# Side-chain changes in an antibody Fv against an HPr domain-containing protein

The target is an HPr domain-containing protein from Lachnospiraceae.

Target sequence: MEIRIKLNTVKNAMLFATVCDNYEEDIDYICGRYQIDAKSILGIMGIGLERECTVVFHSEDEYVKNKFKEDMKLWIVEE

Starting antibody Fv: VH: QVQLVQSGAEVKKPGSSVKVSCKASGGTSDNRELSWVRQAPGQGLEYLGYILHLFGHTRYNQKFKGRVTITADKSTSTAYMELSSLRSEDTAVYYCARWEDSDEGFYVDVYWGQGTMVTVSS VL: DVVMTQSPLSLPVTLGQPASISCRSSQSQPPGEAELLLYWFQQRPGQSPRRLIYKASNRFSGVPDRFSGSGSGTDFTLKISRVEAEDVGVYYCMQIVKTTYTFGQGTKLEIK

Computed backbone of the complex, before any changes:
């Protein structure tokens, strides 16, 4: 599942990484040429926060995917 | 500038626990990952785990999971690392490392404490 | 279970000559991630580690320009263009993989 997000602040980045860490699934944070582990606050901070990025949630479980999308809704960039 | 001051050297017996403190001063960033790393005499650096200060969220190196506990006290700007069931192999200098936003705002800087010697002997 | 392997482990260098230290990761990482989370640290005798290089090739503030980093994928290099007496110490590469810090074994730089 792919969703587009924008974190904007350090506080949001820390919360995002913490929420991602609650999932056992692999989660990618993709910005331009970079693809990092979404659970890594240092990686997220290294890329920068004021840009749109793609989050890839690796699951085939519809329940878990829907729960993840709900958790991300405050940061989702609509398109 | 962030300055990190760690607690003093400790001598411990096998089977006991040690708790090392790391007090930060001068830092102002919301980005507060604080990590613990150790170095046995004449050896390299070994990662123990980290805490995200804002939420108290922790991660541990699996090698030490179950023996390491990392905590923080926001009111004193102090983090702690406790290692239990000590063995002679745990004799090392224990460092805290704190990550901060750079002055330039596009990378994460890192500062190290002075180290705390923990000696485990019978 | 990523391993970072440094070479050489001991590096005697004549003062004023160049030095080169290799760091190799046992596993490739996703595009860009390896470089983004690749660090070099210096530890002078009796001191704590200190920051040198971030993102494989960028000097931290205050690091002399005789230090440079390069590399991508699994192979990274730290170079010192002209070694000075103050450069004596142990150099570590470190990569963050799945939130775990993985250090190389260290390279001890000494003046011949």
């Amino acid at each position: 599942m792919e969703i587009r997000i924008k974190l904007n602040t350090v506080k949001n980045a820390m919360l995002f990484a913490t929420v991602c860490d609650n999932y056992e699934e692999d989660i990618d944070y993709i910005c331009g040429r970079y693809q990092i582990d979404a659970k890594s606050i240092l990686g997220i901070m290294g890329i920068g926060l004021e840009r749109e990025c793609t989050v890839v949630f690796h699951s085939e479980d519809e329940y878990v995917k829907n729960k993840f999308k709900e958790d991300m809704k405050l940061w989702i960039v609509e398109e | 500038q962030v300055q990190l001051v760690q607690s003093g050297a400790e001598v411990k017996k096998p089977g006991s626990s040690v708790k090392v403190s790391c007090k930060a001063s001068g830092g102002t960033s919301d980005n507060r990952e604080l990590s613990w790393v150790r170095q046995a005499p004449g050896q390299g650096l070994e990662y123990l785990g980290y805490i995200l200060h804002l939420f108290g969220h922790t991660r541990y190196n699996q090698k030490f999971k179950g023996r390491v506990t990392i905590t923080a006290d926001k009111s004193t700007s102090t983090a702690y690392m406790e290692l239990s069931s000590l063995r002679s192999e745990d004799t090392a200098v224990y460092y805290c490392a704190r990550w901060e936003d750079s002055d330039e705002g596009f990378y994460v800087d890192v500062y190290w404490g002075q180290g705390t010697m923990v000696t485990v002997s019978s | 279970d990523v391993v970072m392997t440094q070479s050489p482990l001991s590096l005697p260098v004549t003062l004023g000559q160049p030095a080169s230290i290799s760091c190799r990761s046992s596993q490739s990482q996703p595009p860009g991630e390896a470089e983004l989370l690749l660090y070099w640290f210096q530890q002078r005798p009796g001191q704590s580690p200190r920051r040198l290089i971030y993102k494989a090739s960028n000097r931290f503030s205050g690091v002399p320009d005789r230090f440079s980093g390069s590399g991508s994928g699994t192979d990274f290099t730290l170079k010192i263009s002209r070694v000075e007496a103050e450069d004596v110490g142990v150099y570590y590469c470190m990569q963050i993989v799945k939130t775990t810090y993985t250090f190389g074994q260290g390279t001890k730089l000494e003046i011949k």

Every structure and binding effect described here is a computed prediction, and nothing has been measured.

## The light chain around target Gln35, Leu42 and Gly46

The first variant carries light P31D (each chain is numbered sequentially). Light Pro31, in CDR-L1, forms a backbone-to-backbone hydrogen bond with target Gln35. The modelled interface is essentially unchanged. Aspartate keeps that bond, and heavy Asn31 gains a contact with target Val10. A main-chain interaction probably depends little on which of these side chains is present. The starting design remains the parent sequence, the best so far and the basis for the next variant.

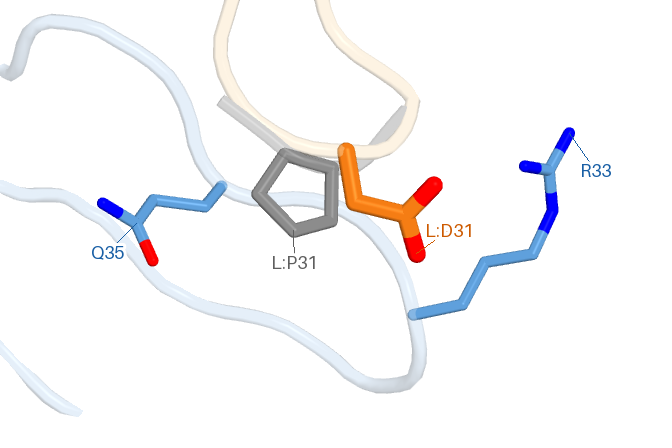
Light P31D beside target Arg33 and Gln35, with the old side chain in gray, the new one in orange and target residues in blue. These views use one predicted model apiece and draw its polar contacts as dashes; some don't hold up in repeat predictions, and the text doesn't count them.

Light L37S replaces a CDR-L1 leucine that rests against target Leu42 and Gly43. The modelled interface deteriorates, and the change is dropped. The complex is too uncertain for new contacts to be read, but serine is plausibly too small and polar to cover this stretch of helix.

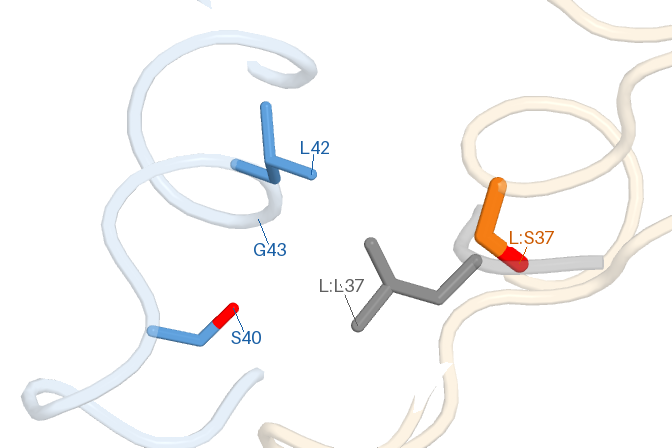
Light L37S with target Ser40, Leu42 and Gly43.

The neighbouring light Leu36 lies against target Gly43, Gly46 and Ile47, and light L36F gives it an aromatic ring. Here the modelled interface deteriorates sharply, so leucine stays. No reliable binding arrangement emerges. Glycines let a partner come close to a helix backbone, and a rigid ring may fit that close approach less well than leucine does.

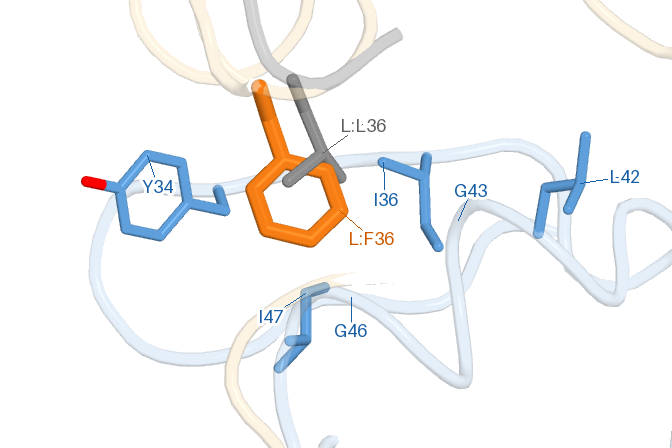
Light L36F among target Tyr34, Ile36, Leu42, Gly43, Gly46 and Ile47.

The next variant pairs light L36F with heavy D30G, at a CDR-H1 aspartate that has no consistent contact with the target. Again the modelled interface deteriorates sharply, and neither change is kept. There is no dependable structure to inspect. Light L36F does similar damage alone and could account for the result, leaving the effect of the glycine unknown.

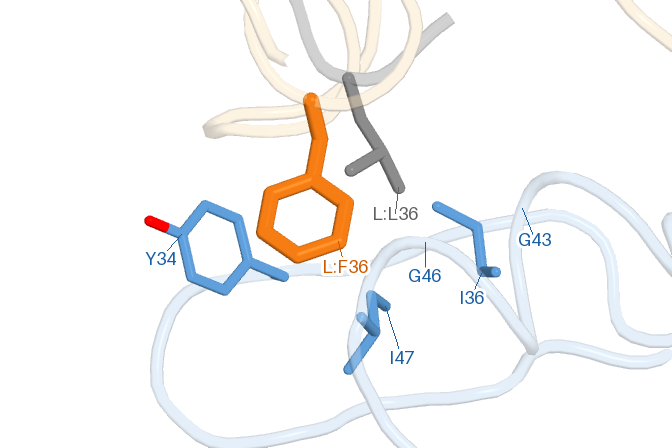
Light L36F in the paired variant, with target Tyr34, Ile36, Gly43, Gly46 and Ile47.

Light E33S and light L37G shorten two CDR-L1 side chains together. Light Glu33 touches target Ile36, while light Leu37 meets target Leu42 and Gly43. With this pair the modelled interface deteriorates, and the parent sequence stands. The antibody cannot be placed with confidence. Loss of nonpolar cover would agree with the result for light L37S, although the two changes cannot be separated here.

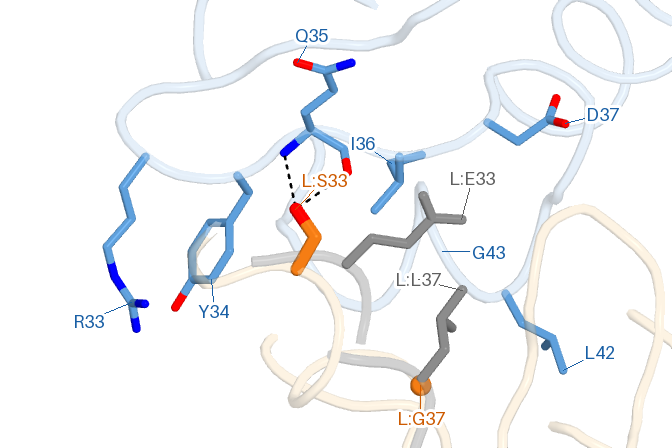
Light E33S and L37G with target Arg33 through Asp37, Leu42 and Gly43.

In CDR-L3, light Tyr101 contacts target Leu42, and light Y101F removes only its hydroxyl. The modelled interface deteriorates, so tyrosine is retained. The variant yields no trustworthy geometry, and the original contact does not explain why the hydroxyl should matter.

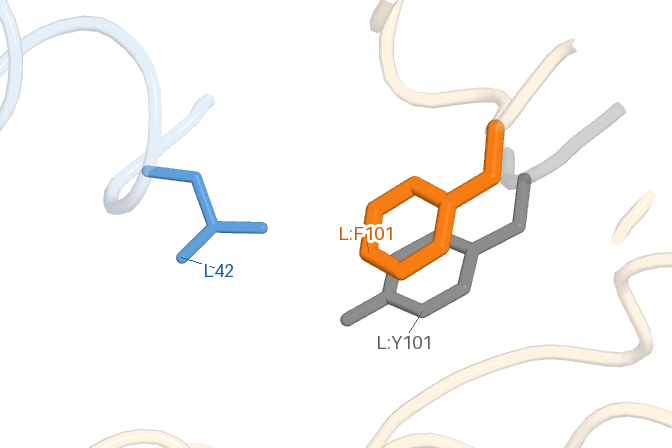
Light Y101F beside target Leu42.

## CDR-H3 around target Val10 and Met45

Heavy D101L exchanges a charged CDR-H3 side chain for a nonpolar one. In the parent sequence, heavy Asp101 only grazes target Val10 and Met45. The modelled interface improves greatly, and this variant becomes the parent sequence.

The leucine settles against target Val10, Met14, Ile41 and Met45, a hydrophobic patch formed by two helices. Nearby, heavy Asn31 gains contacts with target Val10 and Met14, and heavy Asp103 gains a hydrogen bond to the backbone of target Val10. Light Leu36 loses its contact with target Gly43. The likely explanation is that a carboxylate gives up water at a high cost and finds no partner among these side chains, whereas leucine, with a similar branched shape, benefits from being buried there.

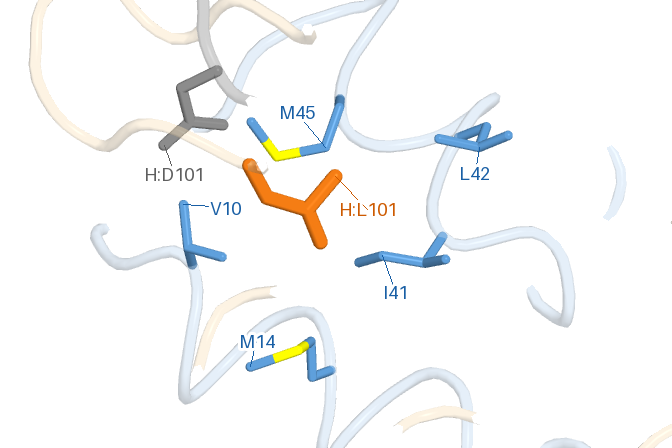
Heavy D101L with target Val10, Met14, Ile41, Leu42 and Met45.

On this new background, heavy D103M is combined with heavy V108Y. Heavy Asp103 touches target Val10 and bonds to its backbone, and heavy Val108 sits against target Leu42 and Met45. The modelled interface deteriorates, and both changes are set aside. Methionine finds no lasting contact. Tyrosine reaches the same residues as valine did, but light Tyr101 loses its hold on target Leu42. Crowding by the larger ring, the missing hydrogen bond or both could be responsible.

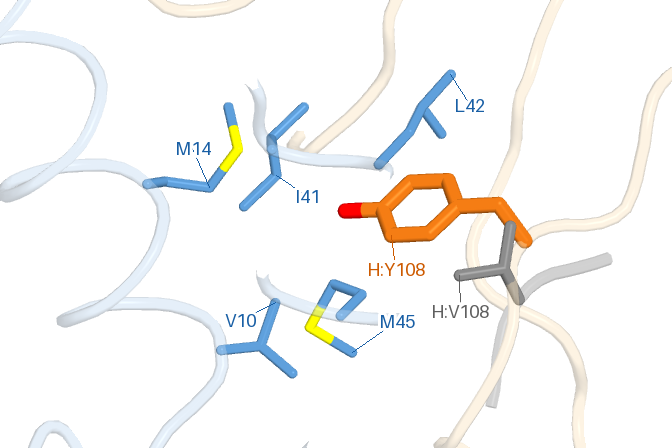
Heavy V108Y with target Val10, Met14, Ile41, Leu42 and Met45.

## CDR-H2 and CDR-L1 on the target helices

Heavy Leu54, in CDR-H2, spans target Lys11 and Met14. When heavy L54V shortens it, the modelled interface deteriorates, so leucine stays. Valine still meets target Met14 but no longer reaches target Lys11. Packing is also lost between heavy Arg59 and target Asp21, and between light Leu37 and target Leu42. Leucine's extra reach appears to matter, since both side chains are hydrophobic.

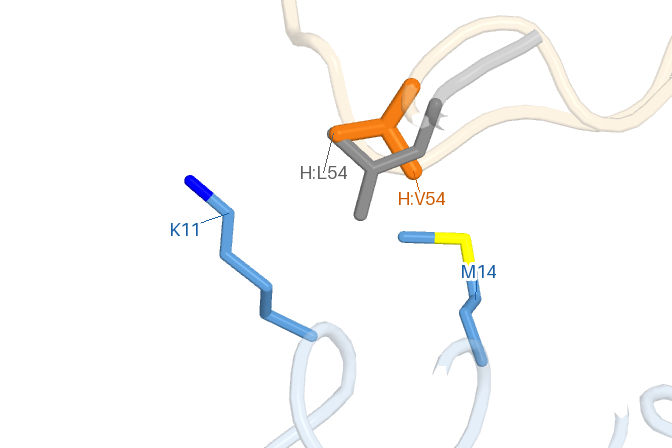
Heavy L54V beside target Lys11 and Met14.

Light L36Y returns to light Leu36, which in the current parent sequence touches target Tyr34, Gly46 and Ile47. The modelled interface deteriorates, and the change is not carried forward. Tyrosine lies against target Ile36, Gly43, Gly46 and Ile47 and forms hydrogen bonds to the backbone at the glycines and Ile47. Elsewhere, however, heavy Phe106 loses target Glu50, light Leu37 loses target Leu42, and light Thr99 loses target Ser40. Taken with light L36F, this suggests that a ring here disturbs the seating of the other residues. New local bonds have to be weighed against losses across the whole interface.

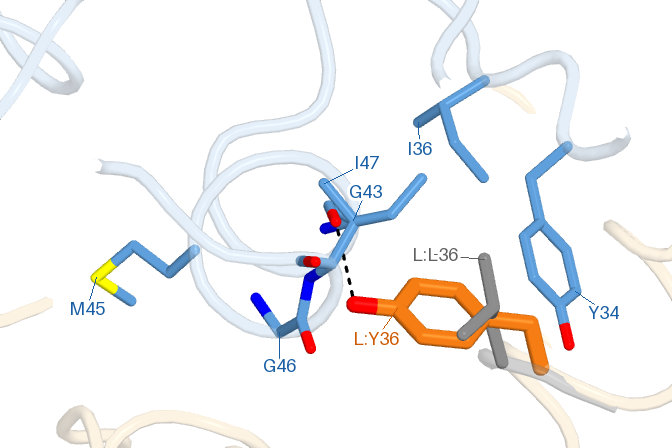
Light L36Y with target Tyr34, Ile36, Gly43, Met45, Gly46 and Ile47.

## The heavy loops around target Val10, Met14 and Leu49

Heavy D103W puts a large indole in place of the aspartate that touches target Val10 and bonds to its backbone. The modelled interface holds about level, and the parent sequence is kept. Tryptophan merely brushes target Val10 and Leu49, so the hydrogen bond seems dispensable. This casts some suspicion on heavy V108Y in the earlier pair, without isolating it.

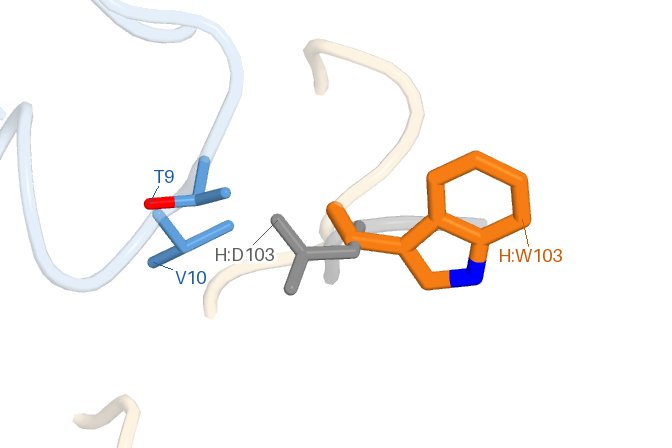
Heavy D103W near target Thr9 and Val10.

Heavy Leu52, in CDR-H2, makes only glancing contact with target Met14, Thr18 and Ile41. With heavy L52E, the modelled interface deteriorates severely, and the change is rejected. Glutamate does lie against target Met14, but probably at the price of burying a charge in largely nonpolar surroundings. Even a position with little direct contact can be sensitive to chemistry.

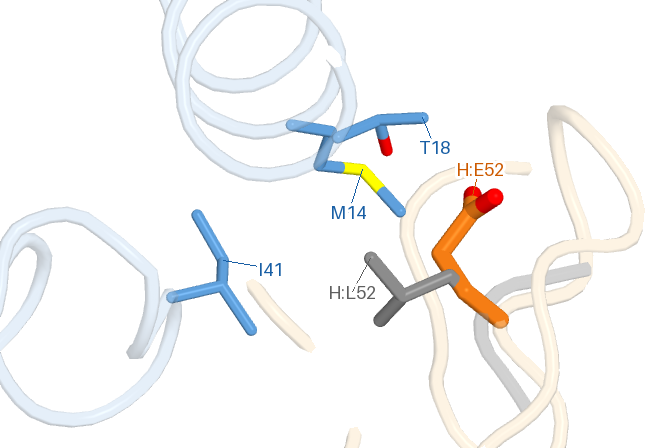
Heavy L52E with target Met14, Thr18 and Ile41.

Heavy F106S removes a CDR-H3 ring that leans on target Leu49 and Glu50. The modelled interface improves, and the change joins heavy D101L in the parent sequence. Serine contacts target Met45 and forms a hydrogen bond to the backbone of target Leu49, while heavy Val108 loses contact with target Leu42. Loops often leave backbone groups free to bond, and a small hydroxyl-bearing side chain may suit this one better than a bulky ring does.

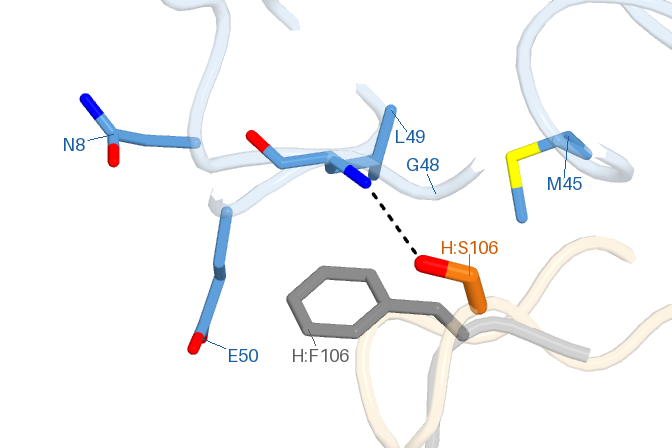
Heavy F106S with target Asn8, Met45, Gly48, Leu49 and Glu50.

## The edges of the interface

In CDR-H1, heavy R32Y replaces an arginine that scarcely reaches target Met14. There is no appreciable shift in the modelled interface, and arginine stays. Tyrosine has the same marginal contact, although heavy Asn31 gains a hydrogen bond to target Lys11. The side chain at heavy position 32 probably contributes little directly.

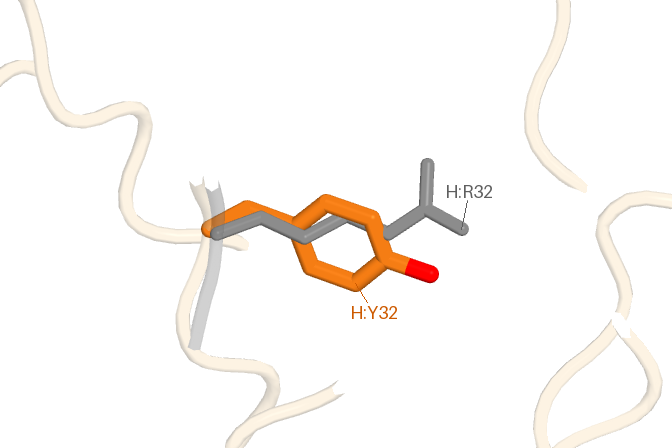
Heavy R32Y, with no target residue near enough to be drawn.

Another variant combines heavy S102Y with light E33T. Heavy Ser102 skims target Val10 and Met45, and light Glu33 rests on target Ile36. The modelled interface improves, and both changes enter the parent sequence. Tyrosine stays as loosely engaged as serine, whereas threonine forms a hydrogen bond to the backbone of target Gln35. Light Leu37 trades target Leu42 and Gly43 for target Ile36, and light Lys98 gains a contact with target Asp37. A better fit along the target strand is one plausible reading, but neither change is tested alone, so the gain belongs to the pair.

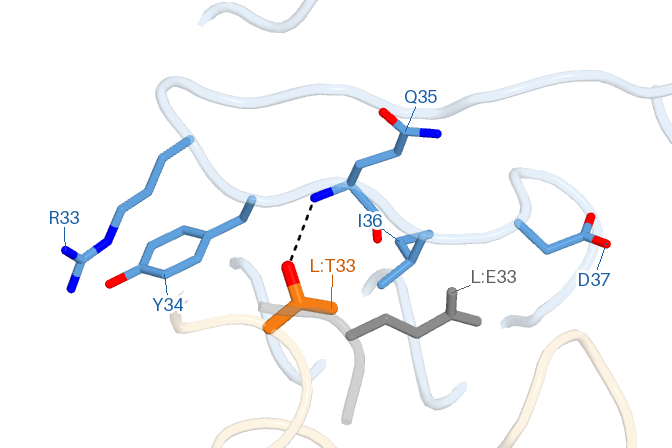
Light E33T beside target Arg33, Tyr34, Gln35, Ile36 and Asp37.

Heavy R32K and heavy D103N are made together. Heavy Arg32 is at the fringe of target Met14, and heavy Asp103 now touches target Thr9 and Val10 while bonding to the latter's backbone. The modelled interface stays much the same, and neither change is adopted. Both new residues reproduce the old contacts, though heavy Asn31 loses target Met14. As with tryptophan, the result suggests that heavy position 103 does not need a negative charge.

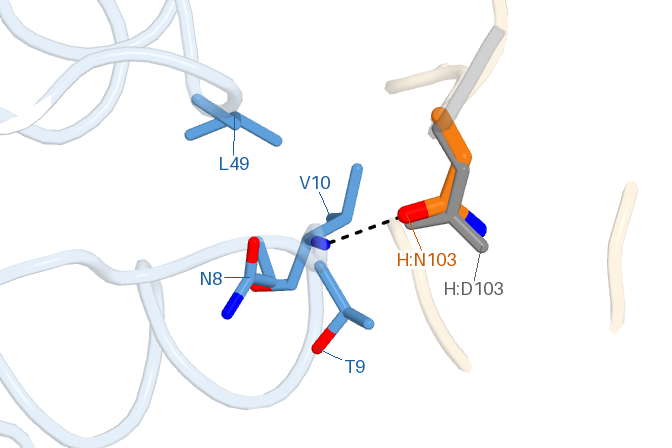
Heavy D103N with target Asn8, Thr9, Val10 and Leu49.

## The whole interface

The best design overall carries heavy D101L, S102Y and F106S together with light E33T. Its modelled interface is greatly improved over the start and is predicted with confidence.

Final antibody Fv: VH: QVQLVQSGAEVKKPGSSVKVSCKASGGTSDNRELSWVRQAPGQGLEYLGYILHLFGHTRYNQKFKGRVTITADKSTSTAYMELSSLRSEDTAVYYCARWELYDEGSYVDVYWGQGTMVTVSS VL: DVVMTQSPLSLPVTLGQPASISCRSSQSQPPGTAELLLYWFQQRPGQSPRRLIYKASNRFSGVPDRFSGSGSGTDFTLKISRVEAEDVGVYYCMQIVKTTYTFGQGTKLEIK

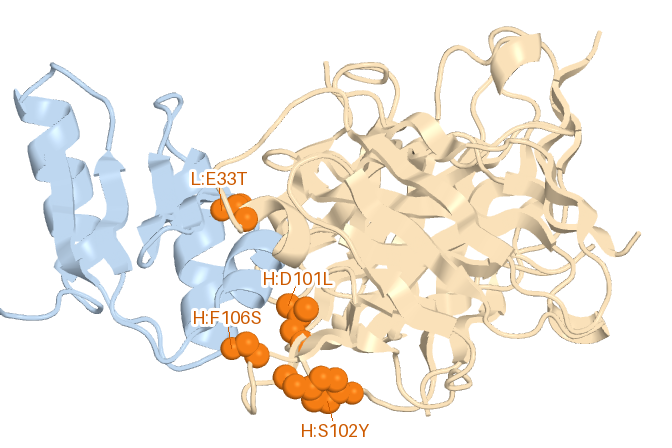
The whole final complex, with the target in pale blue, the antibody in pale orange and side chains that differ from the start as orange spheres.

The predictions favor, above all, aliphatic side chains of the right size against the target's helices. Leucine at heavy 101 covers target Val10, Met14, Ile41 and Met45, and heavy Leu52 and Leu54 extend that cover around target Met14. Light Leu36 suits the surface at target Gly46 and Ile47, and light 37 prefers leucine to serine. Target Leu42 is enclosed by heavy Trp99, light Ile96 and light Tyr101, where tyrosine is favored over phenylalanine.

Around this core, the predictions favor small hydroxyl-bearing residues that reach the target backbone: heavy Ser106 at target Leu49 and, in combination with heavy Tyr102, light Thr33 at target Gln35. Heavy His57 and Arg59 supply a hydrogen bond and a salt bridge to target Asp21, although no variant tests them. Heavy 32, heavy 103 and light 31 tolerate the single changes tried.

The choices to avoid, according to the models, are acidic residues at heavy 52 or 101, aromatic rings at light 36, and shorter side chains at heavy 54 or light 37. A bulky ring at heavy 108 is also suspect, on weaker evidence.